Designing a minibinder for a Fur family regulator

The starting design is a 91-residue helical minibinder that lays its fourth helix against a Fur family transcriptional regulator from Cytophagales. All structures and outcomes here are computed predictions, untested by experiment.

Target: MLVYSELRQMLKDHGLRVTDCRLDVLSIFKASKHALTSRHLEDELTGYDRVTLFRTLNSFIENGVVHKIPDDSGIARYGICDEQCAPKDHHHDHVHFKCTDCGHVDCLPNYSVPHMDIPGYLIHETKMIMNGLCKSCYSK

Starting binder: GKKKKKANGEDSEEERIRARRLIERIMQGSKEAARELIRLINNGELSDRLLKEVYRILEERIKVSDHMYAKHRALKVAMAIDMYLERRAQQ

Predicted complex (target, then binder):
């Protein structure tokens, strides 16, 4: 009896009122091991139009529920902000891994993005994505 | 008449079998099975004992599944049970 309470609390912790759409979007992120595209949301959550899903996703990004993952494929991907959810405007610097075999993108929250000071530059954020073989594909 | 089936009574074996079949279909990716189970929950057609049994089974299946959409739909069913029981407790 904890699923609804947990998701509700997560929304409240990030300053968001509970709505059916927000619960639905949050639950699919909680169900996924991998980063999701907006197409994953649209294909599964057919009861909401694209504008509503886009608005919900942007609200989650602005409030730190999910983060946009850097990727050079031209397809935006999003991951849940689990254990490092700061209740601020500050962006989460996460290490991400793209498998070149299966195409999945994972957030690796237990690994830190290296800190770097570059004279003359003000760094607002650092994004790191690695390409290689995931555990499943590497162990084949 | 005016009284629905015994919502707090015992379920028939057929209702238990139907609920378990719906869970199996959900975990195999059926969207329709999830919608049907949620409808049964919201209509009060499952006893509290069966609701708790379904919830427990879903929690176990979610833990071991690698099927993202099946897990999402199972989570939605679990939420529907929570919401239904919470609403009843507030009456």
């Amino acid at each position: 009896m904890l699923v609804y309470s947990e998701l509700r609390q997560m929304l409240k912790d990030h300053g968001l009122r509970v709505t059916d759409c927000r619960l639905d979007v949050l639950s699919i992120f909680k169900a996924s091991k991998h980063a999701l595209t907006s197409r994953h949301l649209e294909d599964e959550l057919t009861g909401y139009d694209r504008v509503t899903l886009f608005r919900t996703l942007n609200s989650f990004i602005e409030n730190g529920v999910v983060h946009k993952i850097p990727d050079d494929s031209g397809i935006a991907r999003y991951g849940i902000c689990d254990e490092q959810c700061a209740p601020k405007d500050h962006h989460h610097d996460h290490v991400h891994f793209k498998c070149t075999d299966c195409g999945h993108v994972d957030c690796l929250p237990n690994y830190s993005v290296p800190h770097m000071d570059i004279p003359g530059y003000l760094i607002h954020e650092t994004k790191m994505i690695m390409n290689g073989l995931c555990k499943s594909c590497y162990s084949k | 008449g005016k009284k629905k089936k015994k919502a707090n009574g015992e379920d028939s074996e057929e209702e238990r079998i139907r609920a378990r079949r719906l869970i199996e279909r959900i975990m195999q990716g059926s969207k329709e099975a999830a919608r049907e189970l949620i409808r049964l929950i919201n209509n009060g057609e499952l006893s509290d004992r069966l609701l708790k049994e379904v919830y427990r089974i879903l929690e176990e299946r979610i833990k071991v599944s690698d099927h993202m959409y099946a897990k999402h739909r199972a989570l939605k069913v679990a939420m529907a049970i929570d919401m239904y029981l919470e609403r009843r407790a507030q009456q």

One end of that helix sits near target residues S32, K33 and E44. Its middle crosses target S27 and A31, and its far end meets the target's N-terminus, M1 to Y4. Each variant mutates the baseline, meaning the best binder so far.

Does K71M/R73Y improve complementarity with the target? No, predicted binding worsens greatly. On the baseline's helix 4, K71 hydrogen-bonds to the backbone of target A31, and R73 forms a salt bridge with target E44. The variant has no reliable pose, perhaps because it gives up both positively charged groups.

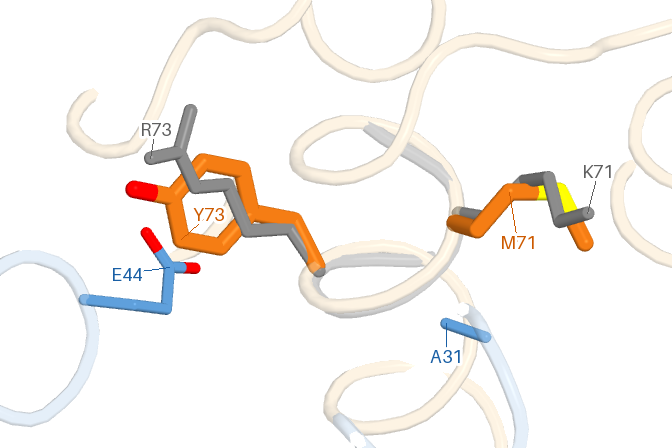
K71M/R73Y is overlaid on the baseline pose near target A31 and E44, with old side chains gray, new ones orange and target residues blue. In every panel, a dashed line is a polar contact in that particular model; some don't hold up in repeat predictions, and the text doesn't count them.

Is binding preserved, improved or reduced following D66G/R73S? Reduced, in the prediction. Binder D66, in the loop before helix 4, pairs with target K33, as R73 does with target E44. Neither small replacement keeps a steady contact. Binder K31 picks up a salt bridge to target E44, apparently too little to make up for the two lost.

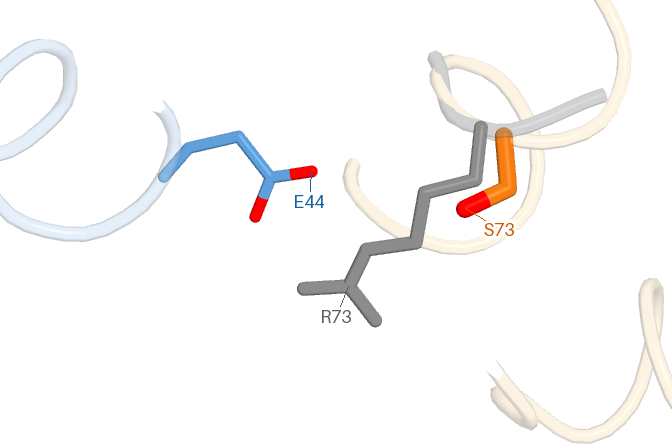
R73S is shown beside target E44.

How does M68A/Y69W change affinity? It probably lowers it sharply, according to the model. Early in helix 4, binder M68 rests against target S32 and L36, and Y69 against target I28 and E44. Shrinking one while enlarging its neighbor may spoil the fit, and the variant cannot be placed with confidence.

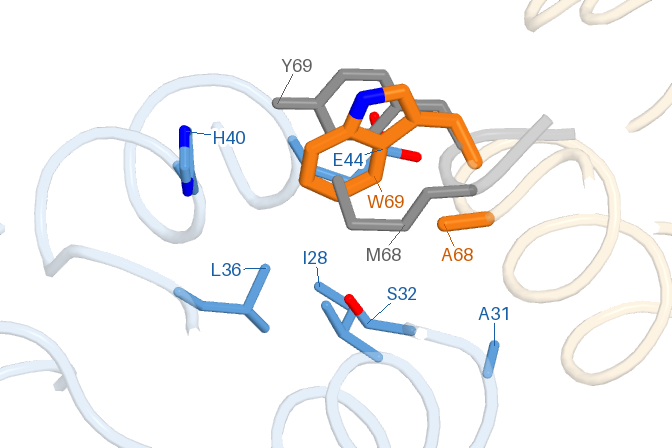
M68A/Y69W appears among target I28, A31, S32, L36, H40 and E44.

Quick check on D82K/L85E: gain, loss or wash? A large predicted loss. Late in helix 4, binder D82 hydrogen-bonds to the backbone of target V3 and Y4, while L85 has no steady partner. A carboxylate suits the exposed NH groups at the start of a helix, and lysine cannot accept their hydrogen bonds. That may be why no dependable pose emerges.

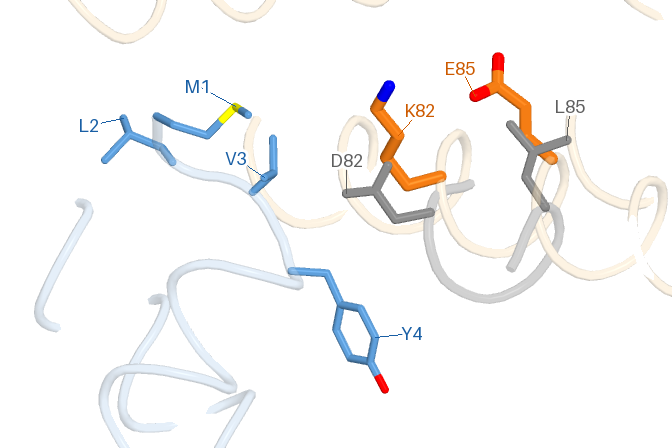
D82K/L85E is shown with target M1 through Y4.

I need a binder at least as good as the baseline. Does D82A/M83L clear that bar? No, it is predicted to fall far short. Alanine lacks the carboxylate that holds the target backbone, and leucine reshapes the side chain lying against target Y4. The pose becomes uncertain, and this pair alone cannot separate the two effects.

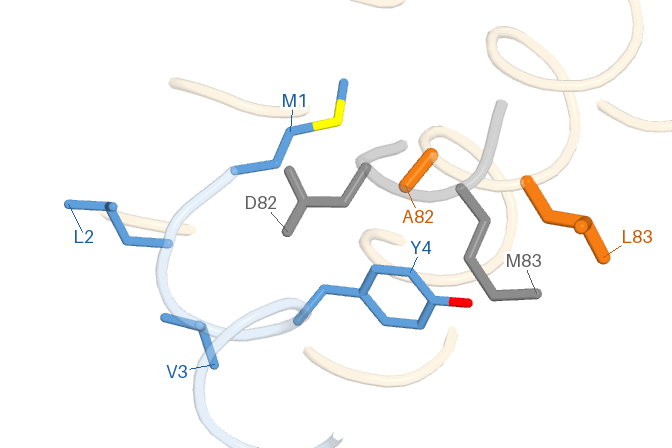
D82A/M83L is shown with target M1 through Y4.

Does R73K/L75Q improve the fit at the interface? No, modelled binding is much worse, with no settled pose. Lysine keeps the positive charge that faced target E44. Glutamine puts a polar amide midway along helix 4, where binder L75 touched the nonpolar target residues V3 and A31, so it seems the likelier cause.

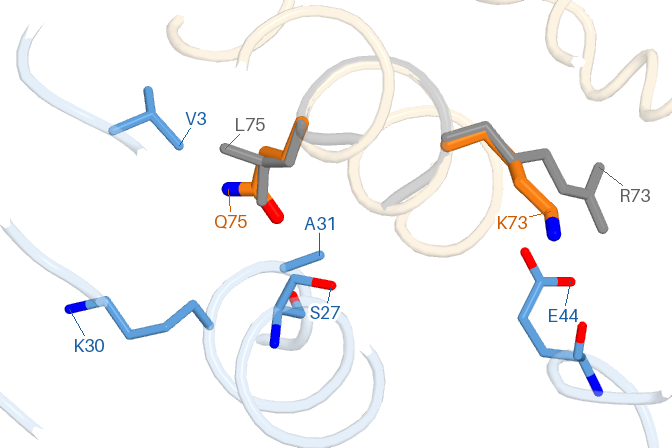
R73K/L75Q is overlaid on the baseline pose near target V3, S27, K30, A31 and E44.

Following R56A/K71R, is binding preserved, improved or reduced? Improved, the model predicts. Binder R71 keeps the hydrogen bond to the backbone of target A31 and also leans against target K33, despite their like charges. Position 56, on helix 3, has no steady target contact before or after. Binder M68 shifts from target L36 to I28, and A78 leaves target V3. Arginine's broader surface may help, though neither mutation is tested alone. Both enter the baseline.

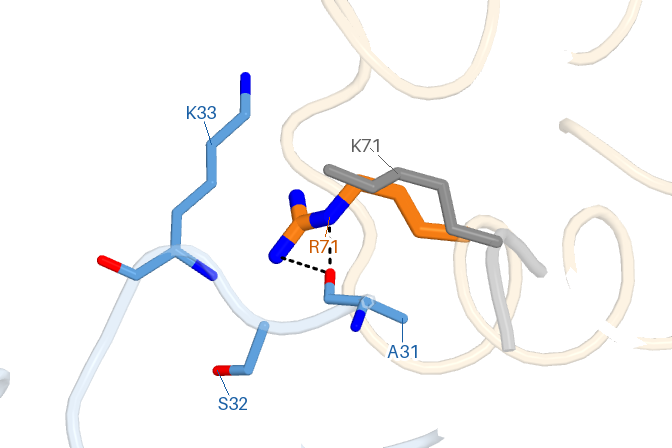
K71R is shown beside target A31, S32 and K33.

What does K63V/D66W do to affinity? It is expected to lower it greatly. Tryptophan gives up the binder loop's salt bridge to target K33 and only grazes that residue. Valine, at a previously uninvolved position on helix 3, also just brushes it. Binder M68 swings back from target I28 to L36, but the lost charge pair is the more plausible cost.

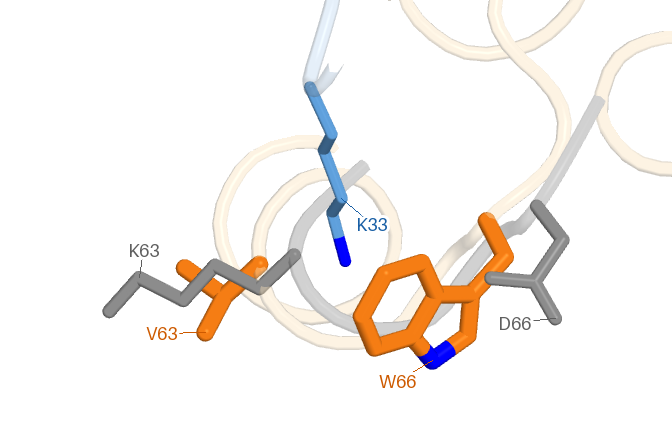
K63V/D66W is shown beside target K33.

Is L75A a gain, a loss or a wash? A heavy loss in predicted binding. In this baseline, binder L75 nestles among target V3, S27 and K30. Trimming it to a methyl group is enough to leave no trustworthy pose, which suggests that this spot needs nonpolar bulk.

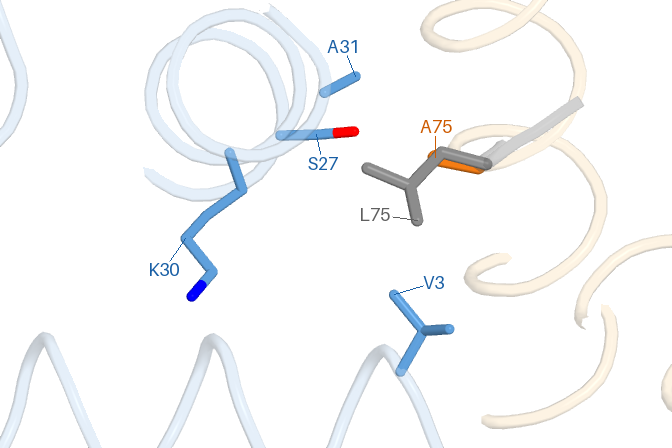
L75A appears among target V3, S27, K30 and A31.

Does Y55T/L75R at least match the baseline? No, its computed binding falls far short. Binder Y55, on helix 3, hydrogen-bonds to the backbone of target M1 and V3, probably beyond threonine's reach. Arginine brings a charge into the leucine's site, close to target K30. Either could explain why the variant finds no convincing placement.

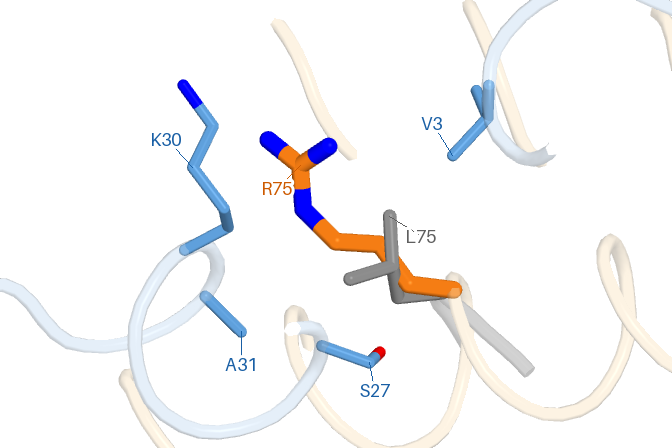
L75R appears among target V3, S27, K30 and A31.

Does M83L improve complementarity? Yes, predicted binding improves. Leucine still lies against target Y4, while binder K76 gains a salt bridge to target D24 and binder M79 reaches target S27. The less flexible side chain may help seat helix 4. The result also points to D82A as the likely problem in D82A/M83L. M83L joins the baseline.

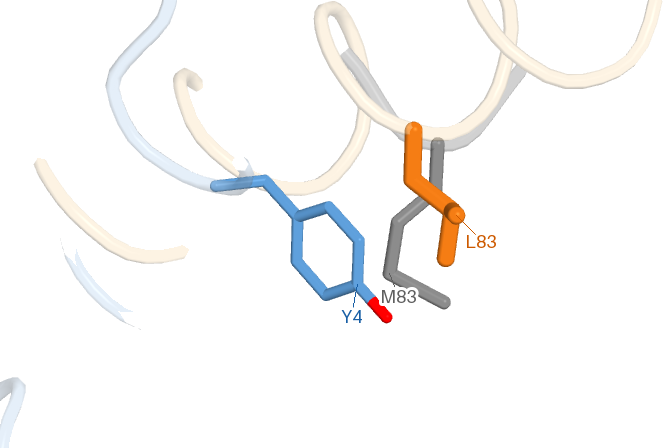
M83L is shown beside target Y4.

Is binding preserved, improved or reduced by L75N/D82N? Greatly reduced, as modelled, with no reliable pose. Binder L75 covered target V3, S27, K30 and A31, and D82 hydrogen-bonded to the backbone of target V3, Y4 and S5. Asparagine resembles both in size, but is probably too polar for the first site and lacks the charge suited to the second.

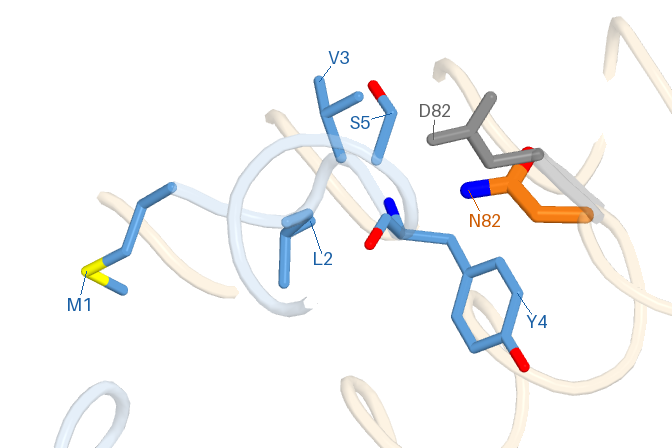
D82N is shown with target M1 through S5.

How does K76R/L83F change affinity? The prediction is a steep drop. Binder R76 still pairs with target D24, and F83 still meets target Y4, so the contacts do not explain the result.

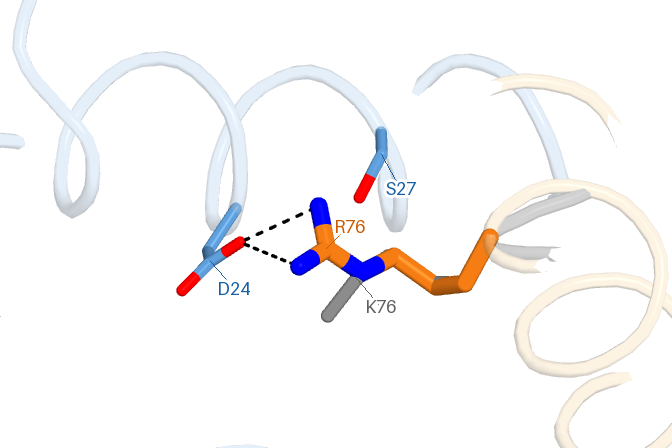
K76R is shown beside target D24 and S27.

Quick check on M79L: gain, loss or wash? A large computed loss. From helix 4, binder M79 spans target V3, Y4, L7 and S27, whereas leucine reaches only Y4. The salt bridge from binder K76 to target D24 also disappears. Methionine's long, unbranched chain seems to fit here, although the same swap helped at position 83.

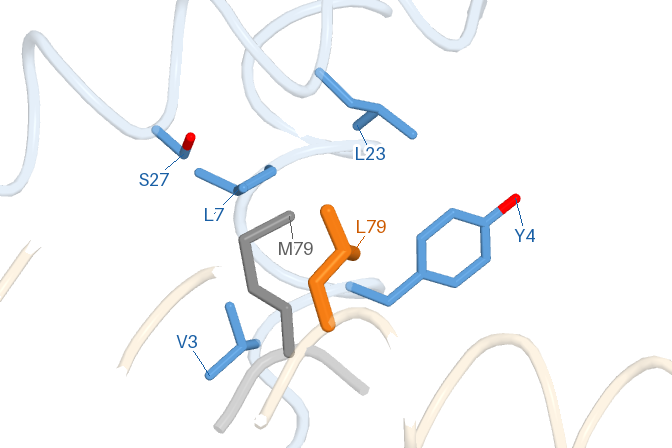
M79L appears among target V3, Y4, L7, L23 and S27.

Does Y55F/L83P clear the bar set by the baseline? No, it misses by a wide margin in the prediction. Binder Y55 touches target M1 and V3, but phenylalanine keeps only M1. Proline still meets target Y4, yet binder E86 loses its salt bridge to target R8, and M68 loses target I28. Proline may distort helix 4, though the missing tyrosine hydroxyl could also matter.

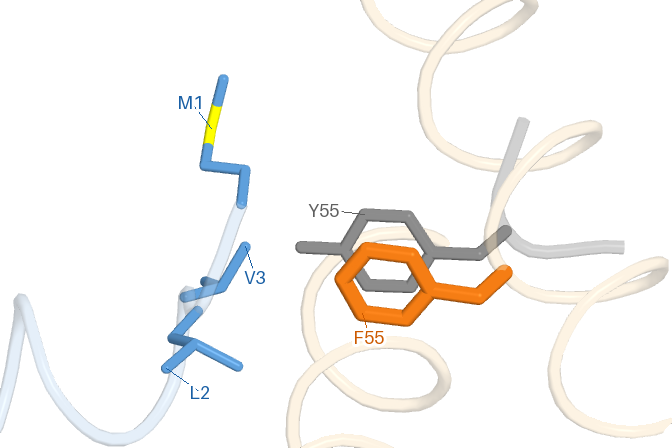
Y55F is shown beside target M1, L2 and V3.

Does M68L/A78Q make the interface more complementary? Yes, modelled binding improves. Binder L68 keeps target S32, L36 and H40 while letting go of I28, and Q78 skims target V3, where alanine had no steady contact. Binder D82 and L85 both gain target M1, while R71 stops resting against target A31. Closer packing at the target's N-terminus may account for the gain, but neither mutation can take sole credit. Both are carried forward.

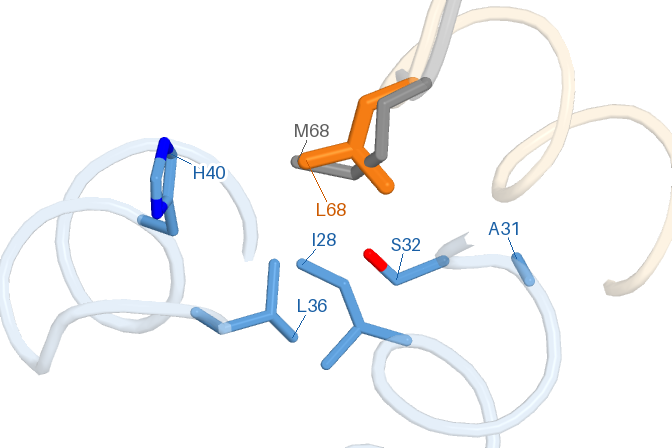
M68L appears among target I28, A31, S32, L36 and H40.

After R73K/D82Y, is binding preserved, improved or reduced? Reduced, by the model's estimate. Binder K73 maintains the salt bridge to target E44. Y82 lies against target L2 and Y4 but loses aspartate's backbone hydrogen bonds. Binder Y55 trades its hydrogen bond to target L2 for packing, and binder positions 52, 55 and 82 all lose target M1. New contacts from binder R71 and H72 to target A31 apparently do not compensate.

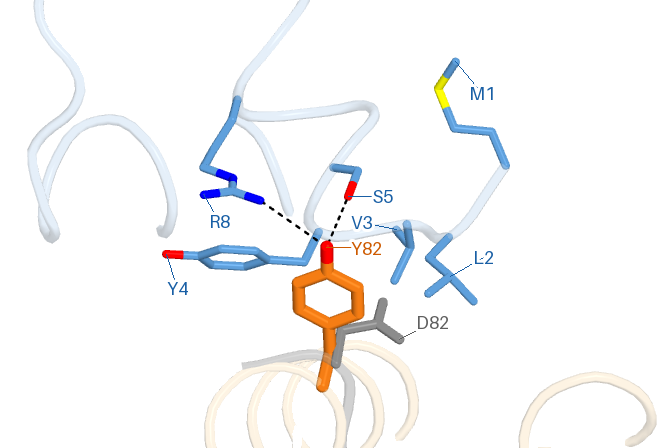
D82Y is shown with target M1 through S5 and R8.

How does L68Q/E86W affect affinity? It is predicted to lower it substantially. Glutamine makes only glancing contact with target S32, L36 and H40, and tryptophan gives up the salt bridge to target R8 without finding another partner. Both ends of helix 4 seem to loosen, even though binder Y55 gains a hydrogen bond to the backbone of target M1.

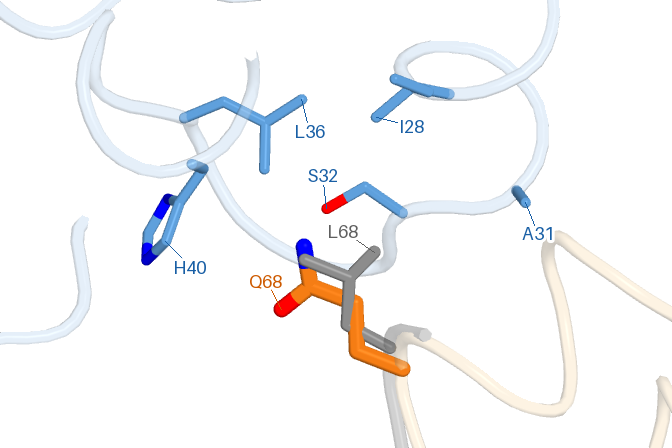
L68Q appears among target I28, A31, S32, L36 and H40.

The best design carries R56A/M68L/K71R/A78Q/M83L. It is predicted to bind far better than the start, and its interface is modelled with confidence.

Final binder: GKKKKKANGEDSEEERIRARRLIERIMQGSKEAARELIRLINNGELSDRLLKEVYAILEERIKVSDHLYARHRALKVQMAIDLYLERRAQQ

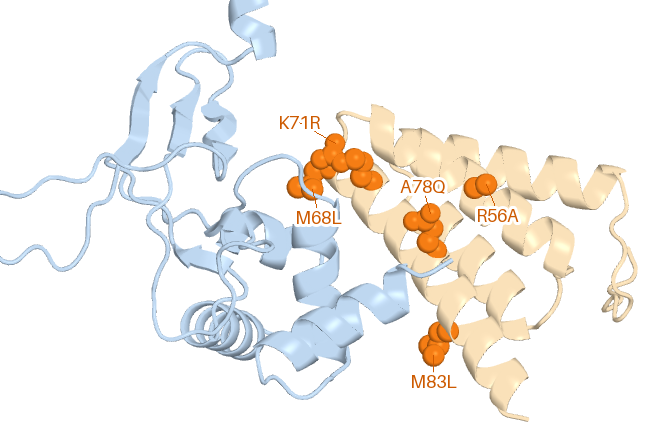
The final complex shows the target in pale blue, the binder in pale orange and the mutated side chains as orange spheres.

For this target, the predictions favor a binder helix with a closely fitted nonpolar face: leucine at 68 against target L36 and H40, leucine at 75 against target V3 and A31, methionine at 79 reaching target L7 and S27, and leucine at 83 against target Y4. Single mutations support the choices at 75, 79 and 83 most directly.

Around that face, the predictions favor aspartate at 82 and tyrosine at 55 to hydrogen-bond with the target's N-terminal backbone, and arginine at 71 for the backbone of target A31. Binder D66, R73, K76 and E86 supply opposite charges to target K33, E44, D24 and R8, respectively. These preferences rest on paired mutations, and binder H72, which hydrogen-bonds to target S27 and E44, is never varied. The predictions argue against small or polar residues at 75, leucine at 79, proline at 83, replacing the aspartate at 82, and giving up the surrounding salt bridges.